# A nanobody against a Moorella helix-turn-helix protein

A surface that sets nonpolar side chains among lysines and arginines poses a chemical problem: a binder has to cover the oily groups without burying the neighbouring charges unpaired. The target, a helix-turn-helix protein from Moorella, presented such a site to a nanobody. All structures and binding effects described here were computed rather than measured.

Target sequence: MRVELFKARKAKGLTQEKVALAVGIDRTVYTRIERGVRIPTVDVAIKIASLLGKQVEEIFLLENVHETHNFIGTLIPSGTEGK

Starting nanobody: QVQLVESGGGLVQVGGSLRLSCVVSGSSIDNYHTGWYRQAPGKRREMVADIEDDGDIYYAGSVKGRFTISRDNAKKTSYLQMNNVKPEDTGVYYCRLISYGDYWGQGTQVTVSS

Co-folded model of the target and the binder:
């Protein structure tokens, strides 16, 4: 789940369907991007961020907190939890 | 103060069923994301199912057709009905709620035995 993306969409009062329509992608593609199970292309990420009045790094950064933890959880814990 | 309390975990035989519950306490929360995640030993935590704020439901491919997520807003409770369980479903199950904050439950162990 991309928490900052979810919050930014909610702050604009938009549904997932409305965001998908506005950026020109399928609703299923958008819902998977917001869920963090799909990585957007650079173009799609920029369009979503622009629509929501956010910087790309504000809404797409740190989406790999659990992935980073598992990857380096045997060596170095991530300090990015709780965002 | 929002708290999430999972219940319903335990030992279940292969092909059996189990129902997990997650009770939200501490405040009134509307239009929120609720999800169930799991972590098997040596694996990363993964989303199993969720319900978005607009009612859209997602299932991970590994559980689709076997698990059902539901939400009772009046009881502030979410449920994960696990049917036809498999050994790969073994792990710690966490509920999550996203609204003004991002909240996790403590986790409940599910162990699938043959």
């Amino acid at each position: 789940m991309r928490v900052e993306l979810f919050k930014a969409r909610k702050a604009k009062g938009l549904t997932q369907e409305k965001v998908a329509l506005a950026v020109g992608i399928d609703r299923t593609v958008y819902t998977r991007i917001e869920r963090g199970v799909r990585i957007p292309t650079v173009d799609v990420a920029i369009k979503i961020a622009s629509l929501l009045g956010k910087q790309v790094e504000e809404i797409f950064l740190l989406e790999n907190v659990h992935e980073t933890h598992n990857f380096i959880g045997t060596l170095i814990p991530s300090g990015t939890e709780g965002k | 103060q929002v708290q999430l309390v999972e219940s319903g975990g335990g030992l279940v035989q292969v092909g059996g069923s189990l129902r997990l519950s997650c009770v939200v306490s501490g405040s009134s929360i509307d239009n929120y994301h609720t999800g169930w995640y799991r972590q098997a030993p040596g694996k990363r935590r993964e989303m199993v199912a969720d319900i978005e704020d607009d009612g859209d439901i997602y299932y991970a491919g590994s559980v689709k057709g076997r698990f059902t997520i539901s939400r009772d807003n009046a009881k502030k409770t979410s449920y994960l009905q696990m049917n036809n369980v498999k050994p790969e479903d073994t792990g710690v199950y966490y509920c999550r709620l996203i609204s003004y904050g991002d909240y996790w439950g403590q986790g409940t162990q599910v162990t699938v035995s043959s």

Residues were numbered sequentially along each chain, without an antibody numbering scheme. Every mutation was in the binder, and each mutant was compared with the reference, the best design up to that point.

## The binding loops around target Phe6

The first mutant combined E52Y and D54K in CDR2. Binder Glu52 had rested against target Phe6 and hydrogen-bonded to Gln16, close to the like charge of Glu34, while binder Asp54 only grazed Gln16. The mutant was predicted to underperform the reference by a wide margin and was dropped. It could not be placed reliably on the target. A lysine may have been repelled by this basic surface, but the two mutations were not separated.

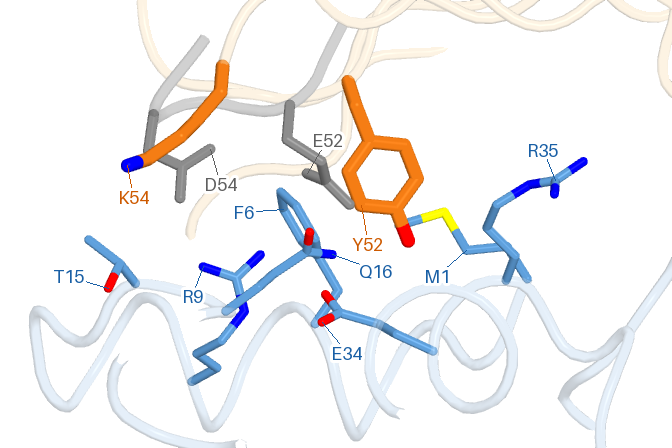
E52Y and D54K near target Phe6, Gln16, Glu34 and Arg35, with old side chains in gray, new ones in orange and target residues in blue. Each close-up shows one of several predicted models, with close polar atoms joined by dashes; the text goes by what most predictions agree on, which may be fewer bonds.

S99L replaced a CDR3 serine that had made marginal contact with target Lys7. It appeared to impair predicted binding severely and was not kept. No dependable binding geometry emerged, and the serine's slight contact did not explain the loss.

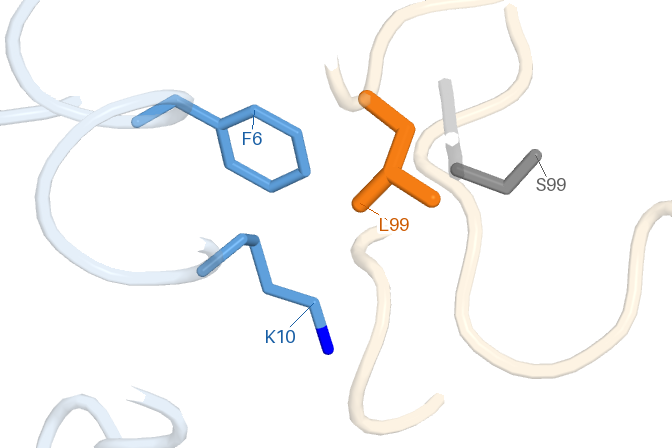
S99L with target Phe6 and Lys10.

The next mutant paired H33Y in CDR1 with E52Y. Binder His33 had lain against target Met1 and Phe6, and Glu52 against Phe6 and Gln16. Predicted binding moved upward, and this became the reference. In a shifted pose, Tyr33 kept the histidine's partners, while Tyr52 met target Phe6, Gln16 and Arg35. Binder Met47 and Asp50 lost their close packing with the target. Covering Phe6 with larger rings and removing an acid near Glu34 could both have helped. Since Tyr52 was accepted here, D54K became the likelier cause of the first result.

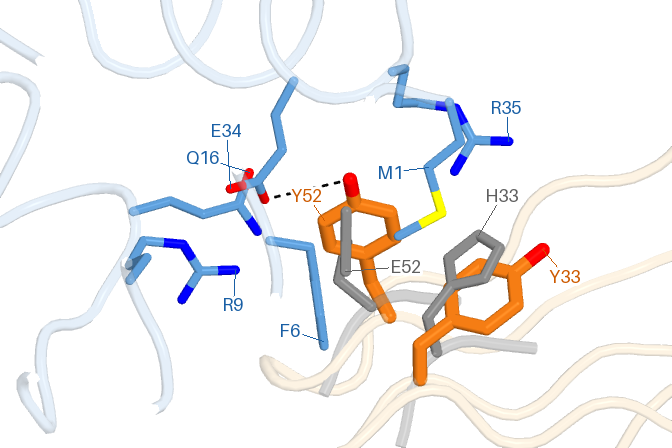
H33Y and E52Y with target Met1, Phe6, Gln16, Glu34 and Arg35.

I98T and D102N were made together in CDR3. Binder Ile98 had contacted target Met1, Val3, Phe6 and Lys7, and binder Asp102 had touched Val3. This mutant was a far weaker predicted hit and was discarded. Its position on the target was uncertain. A smaller, polar threonine would plausibly cover the nonpolar patch poorly, although the lost charge at 102 may also have mattered.

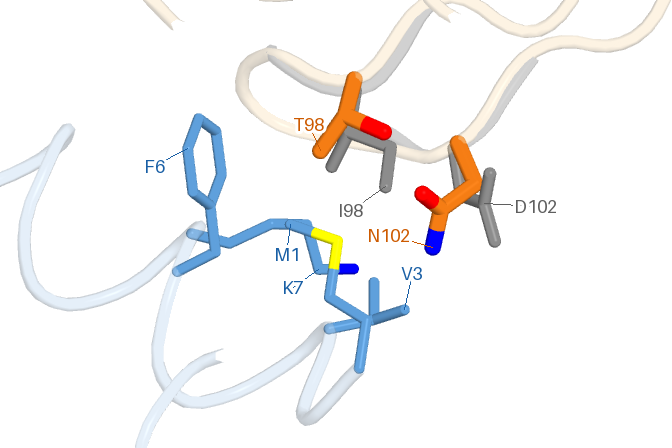
I98T and D102N, laid onto the reference pose, with target Met1, Val3, Phe6 and Lys7.

Y32S and Y52F altered CDR1 and CDR2. Binder Tyr32 had brushed target Phe6 and Lys10, and Tyr52 had sat against Phe6, Gln16 and Arg35. The mutant was predicted to match the reference, which was retained. The pose shifted, leaving Ser32 without a steady partner and Phe52 against target Met1, Gln16, Glu34 and Arg35. This suggested that the ring at 52 mattered more than its hydroxyl, and that Tyr32 contributed little.

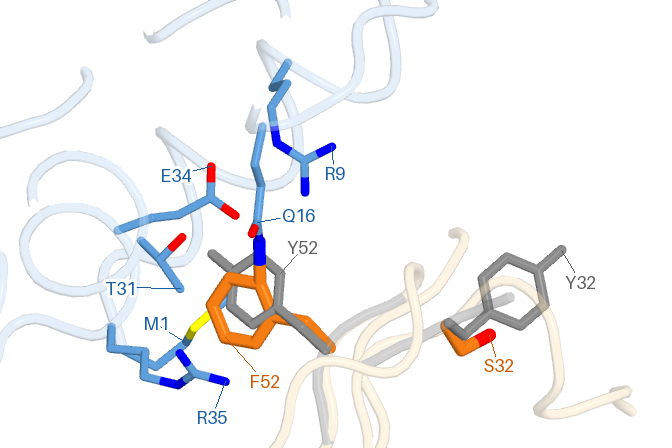
Y32S and Y52F, with the old binder laid onto the new pose, near target Met1, Gln16, Glu34 and Arg35.

## CDR2 and the target's basic residues

D56E lengthened a binder acid that had formed a salt bridge with target Arg27. It appeared to have no real effect on predicted binding and was not adopted. Glu56 made only glancing contact with the arginine, so a closely fitted bridge was probably unnecessary here, at least while the negative charge remained.

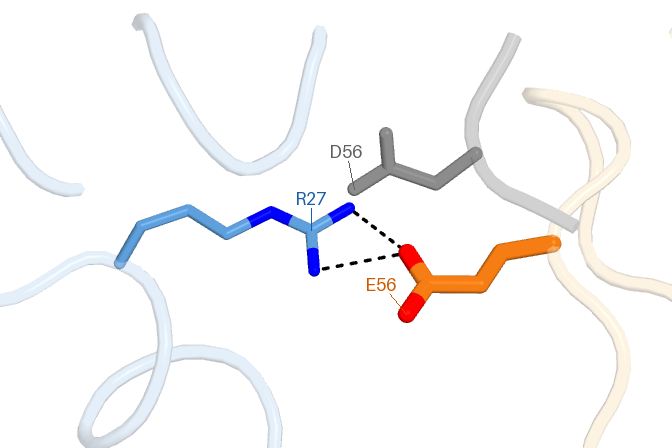
D56E with target Arg27.

D53Y replaced a binder aspartate that had contacted target Phe6 and Lys10 and formed salt bridges with both Arg9 and Lys10. Predicted binding fell sharply, and the mutant was rejected. No credible pose was obtained. Tyrosine could not pair with the two positive charges as a carboxylate did, and its bulk may have added to the cost.

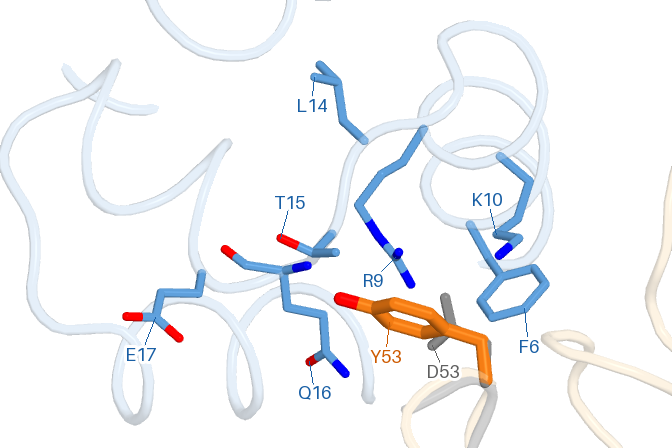
D53Y, laid onto the reference pose, near target Phe6, Arg9, Lys10 and Gln16.

## CDR1 and CDR3 along the first helix

Y32R was combined with D102E. Binder Tyr32 had lightly touched target Phe6 and Lys10, and Asp102 had rested on Val3. The mutant was a weaker predicted hit and was set aside. Arg32 found no stable contact, whereas Glu102 still reached Val3. Because serine had been tolerated at 32, added positive charge near target Lys10 was a more plausible cause than loss of the ring, though D102E could not be excluded.

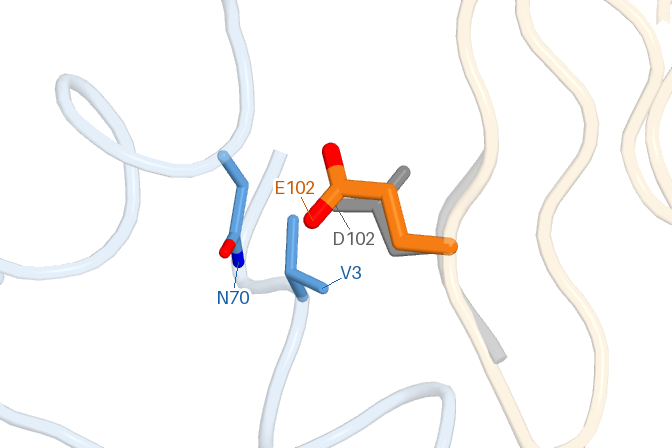
D102E, with the old binder laid onto the new pose, beside target Val3 and Asn70.

S99I and Y100M changed adjacent CDR3 residues. Binder Ser99 had skimmed target Phe6 and Lys7, and Tyr100 had skimmed Lys7, Lys10 and Ala11. The mutant was predicted to underperform the reference and was not kept. Both new side chains made only faint contact, and only with Lys7. The loop may have covered less of the helix, but neither mutation was isolated.

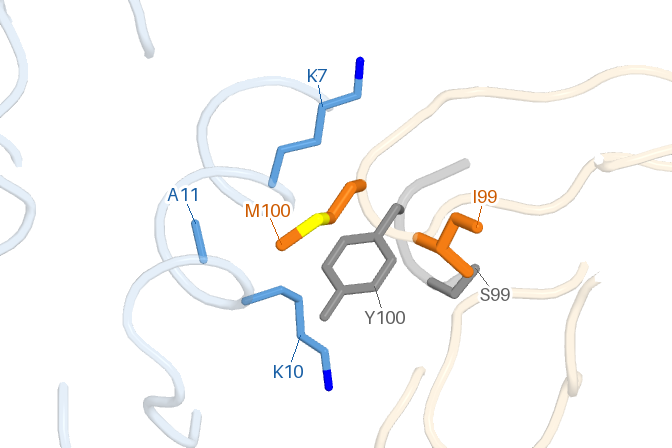
S99I and Y100M with target Lys7, Lys10 and Ala11.

N31R replaced a CDR1 asparagine whose backbone had hydrogen-bonded to target Lys10. It appeared to impair predicted binding, so the reference stood. The backbone bond survived, which pointed to the side chain: arginine probably placed an unfavorable positive charge near the target's lysine.

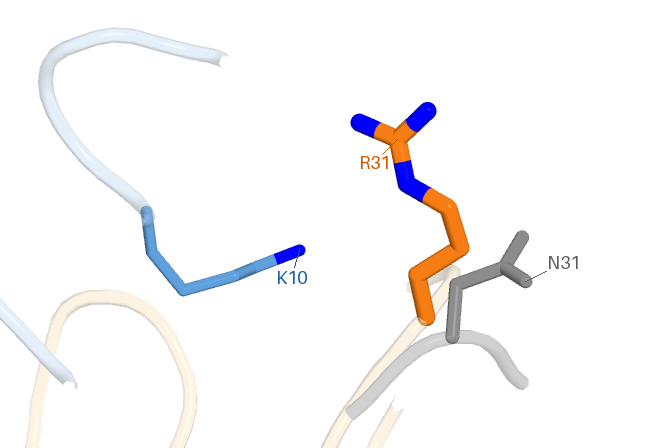
N31R, with the old binder laid onto the new pose, beside target Lys10.

I98M exchanged the binder isoleucine that lay against target Met1, Val3, Phe6 and Lys7 for another nonpolar residue. Predicted binding dropped steeply, and the mutation was discarded. The complex had no well-defined arrangement. Hydrophobicity alone thus seemed insufficient; the compact, branched isoleucine probably fitted where a longer, more flexible methionine did not.

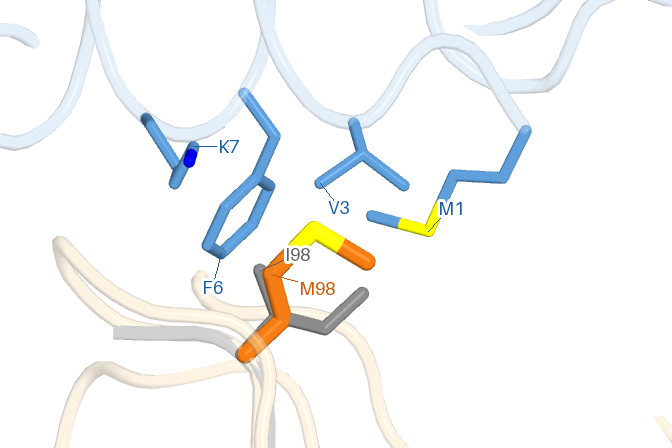
I98M, laid onto the reference pose, with target Met1, Val3, Phe6 and Lys7.

## The charged rim and the nonpolar centre

D50S in CDR2 was paired with S99D in CDR3. Binder Asp50 had formed a salt bridge with target Arg35, and Ser99 had grazed Phe6 and Lys7. The result was a weaker predicted hit, which was dropped. Ser50 had no steady contact, and Asp99 approached target Phe6, Lys7 and Lys10 without forming a bridge. Binder Asp54 and Asp56 switched from target Arg27 to Arg35, and Tyr52 left Gln16. This rearrangement, or the unpaired acid at 99, may have been costly.

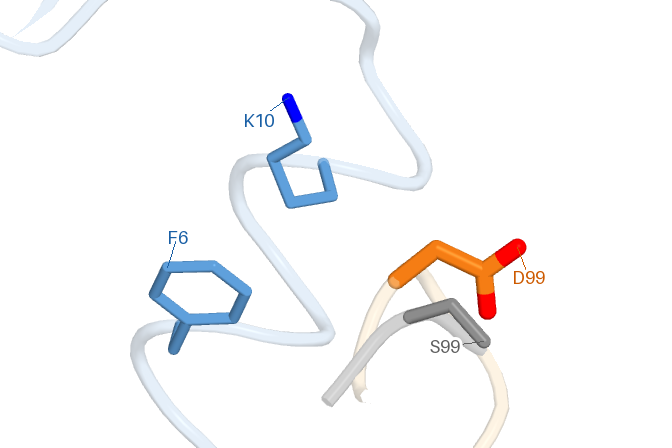
S99D with target Phe6 and Lys10.

D53K reversed the charge of the binder residue that had bridged target Arg9 and Lys10 next to Phe6. The mutant was predicted to fall far short of the reference and was rejected. It adopted no reliable pose, consistent with repulsion replacing two salt bridges. Together with D53Y, this argued for an acid at 53.

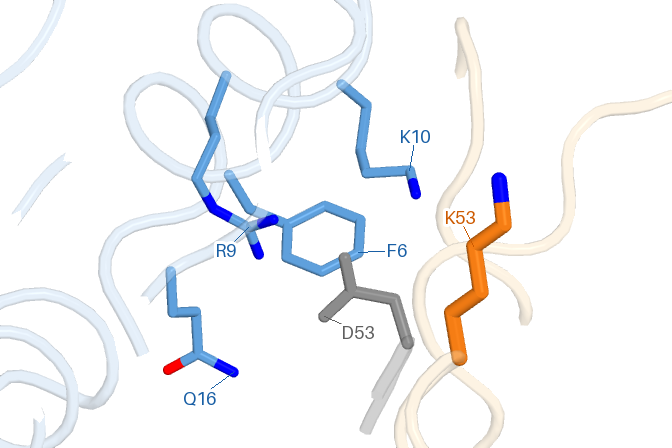
D53K, laid onto the reference pose, with target Phe6, Arg9, Lys10 and Gln16.

Y33F and D56A removed a hydroxyl and a carboxylate. Binder Tyr33 had covered target Met1 and Phe6, and Asp56 had paired with Arg27. The pair appeared to impair predicted binding greatly and was not retained. The binder could not be positioned with confidence. Unlike glutamate, alanine abolished the charge at 56, but the tyrosine hydroxyl could equally have been the important loss.

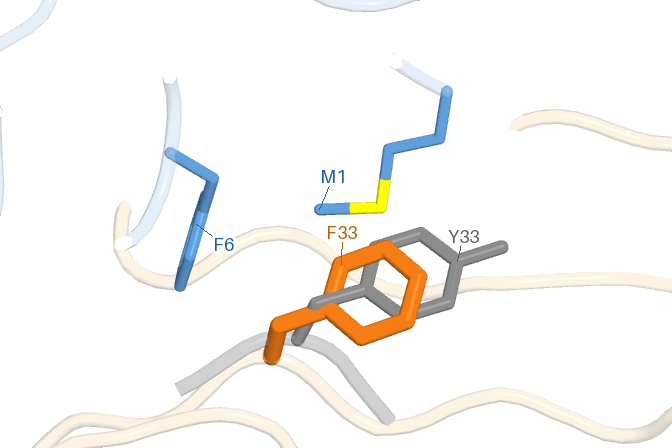
Y33F with target Met1 and Phe6.

## The loops facing target Lys10 and Arg35

T34I in CDR1 was combined with S99L. Binder Thr34 had made no steady target contact, and Ser99 only light ones with Phe6 and Lys7. Predicted binding rose, and the mutant became the reference. Ile34 remained out of contact, but the pose shifted and Leu99 settled against target Lys10, presumably along its aliphatic stem. Binder Tyr52 gained a hydrogen bond to Gln16, and Asp50 and Asp56 made new contacts with Arg35. Binder Asn31 lost its bond to Lys10, and Asp53 parted from Phe6 and Arg9. S99L had fared badly alone in the starting design, so its effect seemed to depend on context, whether Ile34 or the tyrosines at 33 and 52.

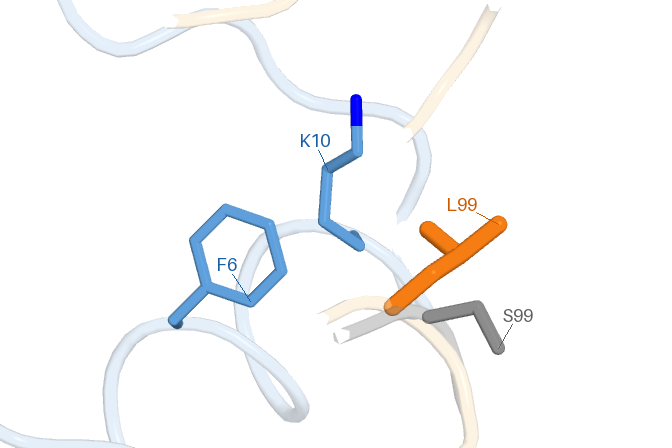
S99L with target Phe6 and Lys10.

N31D and Y32A were then made together in CDR1. Binder Asn31 had been in slight contact with target Lys10, and Tyr32 had no steady partner. This was a comparable predicted hit, and the reference was unchanged. In a shifted pose, Asp31 brushed target Phe6 and Lys10, and Ala32 made no lasting contact. Binder Asp102 regained Val3 while Leu99 lost Lys10, so gains and losses may have cancelled.

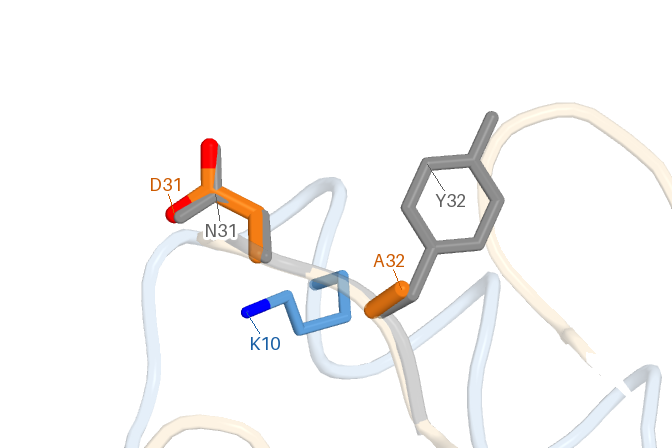
N31D and Y32A, with the old binder laid onto the new pose, beside target Lys10.

Y52W and D54N changed CDR2. Binder Tyr52 had contacted target Phe6, Gln16, Glu34 and Arg35, hydrogen-bonding to Gln16 and Glu34, and Asp54 had bridged to Arg27. The mutant was predicted to outbind the reference and replaced it. The pose moved again: Trp52 spanned target Met1, Phe6, Glu34 and Arg35 without those hydrogen bonds, and Asn54 lightly touched Gln16 and Arg27. Binder Asp53 recovered its packing with Phe6 and Lys10 and its bridge to Arg9, while Asp50 and Asp56 lost theirs to Arg35. The broader ring and the reseated Asp53 may have outweighed the lost polar contacts, though neither mutation could be credited alone.

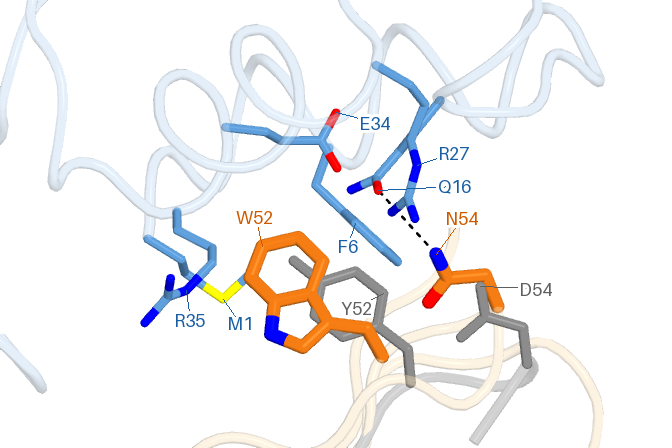
Y52W and D54N, with the old binder laid onto the new pose, near target Met1, Phe6, Gln16, Arg27, Glu34 and Arg35.

N31D was next made on its own. In this reference, the backbone of binder Asn31 again hydrogen-bonded to target Lys10. The mutation appeared to improve predicted binding and was kept. Asp31 only grazed the lysine, so direct contacts did not explain the gain. Longer-range attraction to the basic helix would fit the opposite effect of N31R. The earlier neutral result may have reflected Y32A or the different background.

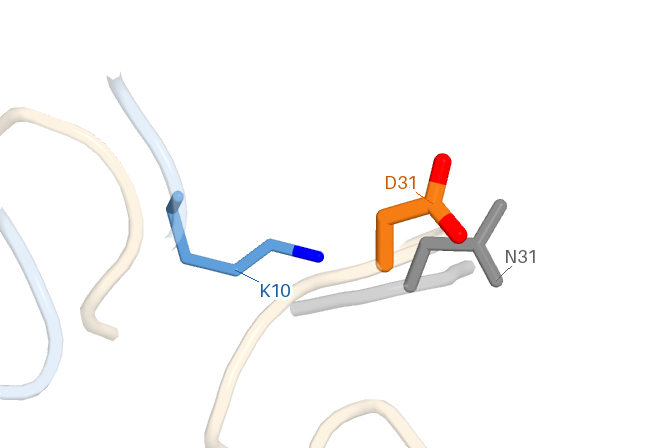
N31D with target Lys10.

## What the target wants from a binder

This last mutant was the best design overall. It carried N31D, H33Y, T34I, E52W, D54N and S99L, had a confidently modelled interface, and was predicted to bind far better than the starting nanobody.

Final nanobody: QVQLVESGGGLVQVGGSLRLSCVVSGSSIDDYYIGWYRQAPGKRREMVADIWDNGDIYYAGSVKGRFTISRDNAKKTSYLQMNNVKPEDTGVYYCRLILYGDYWGQGTQVTVSS

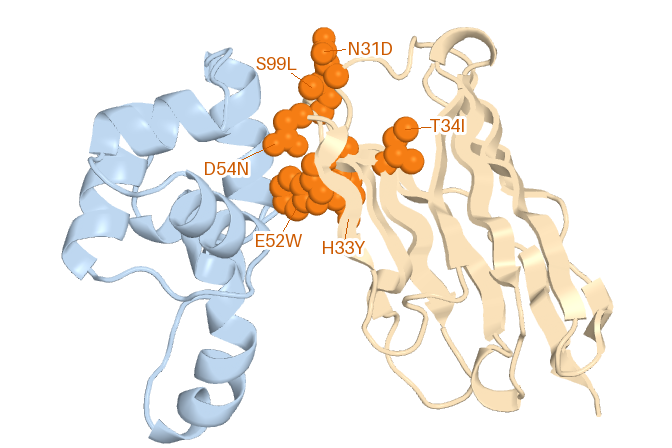
The final complex, with the target in pale blue, the binder in pale orange and side chains that differ from the start as orange spheres.

The predictions favored a closely fitted cover over target Met1, Val3 and Phe6, supplied by binder Tyr33, a large aromatic residue at 52 and isoleucine specifically at 98. Around it, binder Tyr58 lay against target Arg35, Leu99 against Lys10, and Tyr100 against Lys10 and Ala11. Leucine at 99 was favored only in the later background, together with Ile34.

At the basic rim, they favored acids on the binder: above all Asp53 against target Arg9 and Lys10, then aspartate at 31 near Lys10 and probably either acid at 56 near Arg27. Not every salt bridge was needed, since those from binder positions 50 and 54 were absent in the best design.

The changes to avoid were replacing Asp53 or Ile98, stripping the Tyr33 hydroxyl and the Asp56 charge together, and adding positive charge. Every mutant with a new lysine or arginine, at binder position 31, 32, 53 or 54, was predicted to bind less well.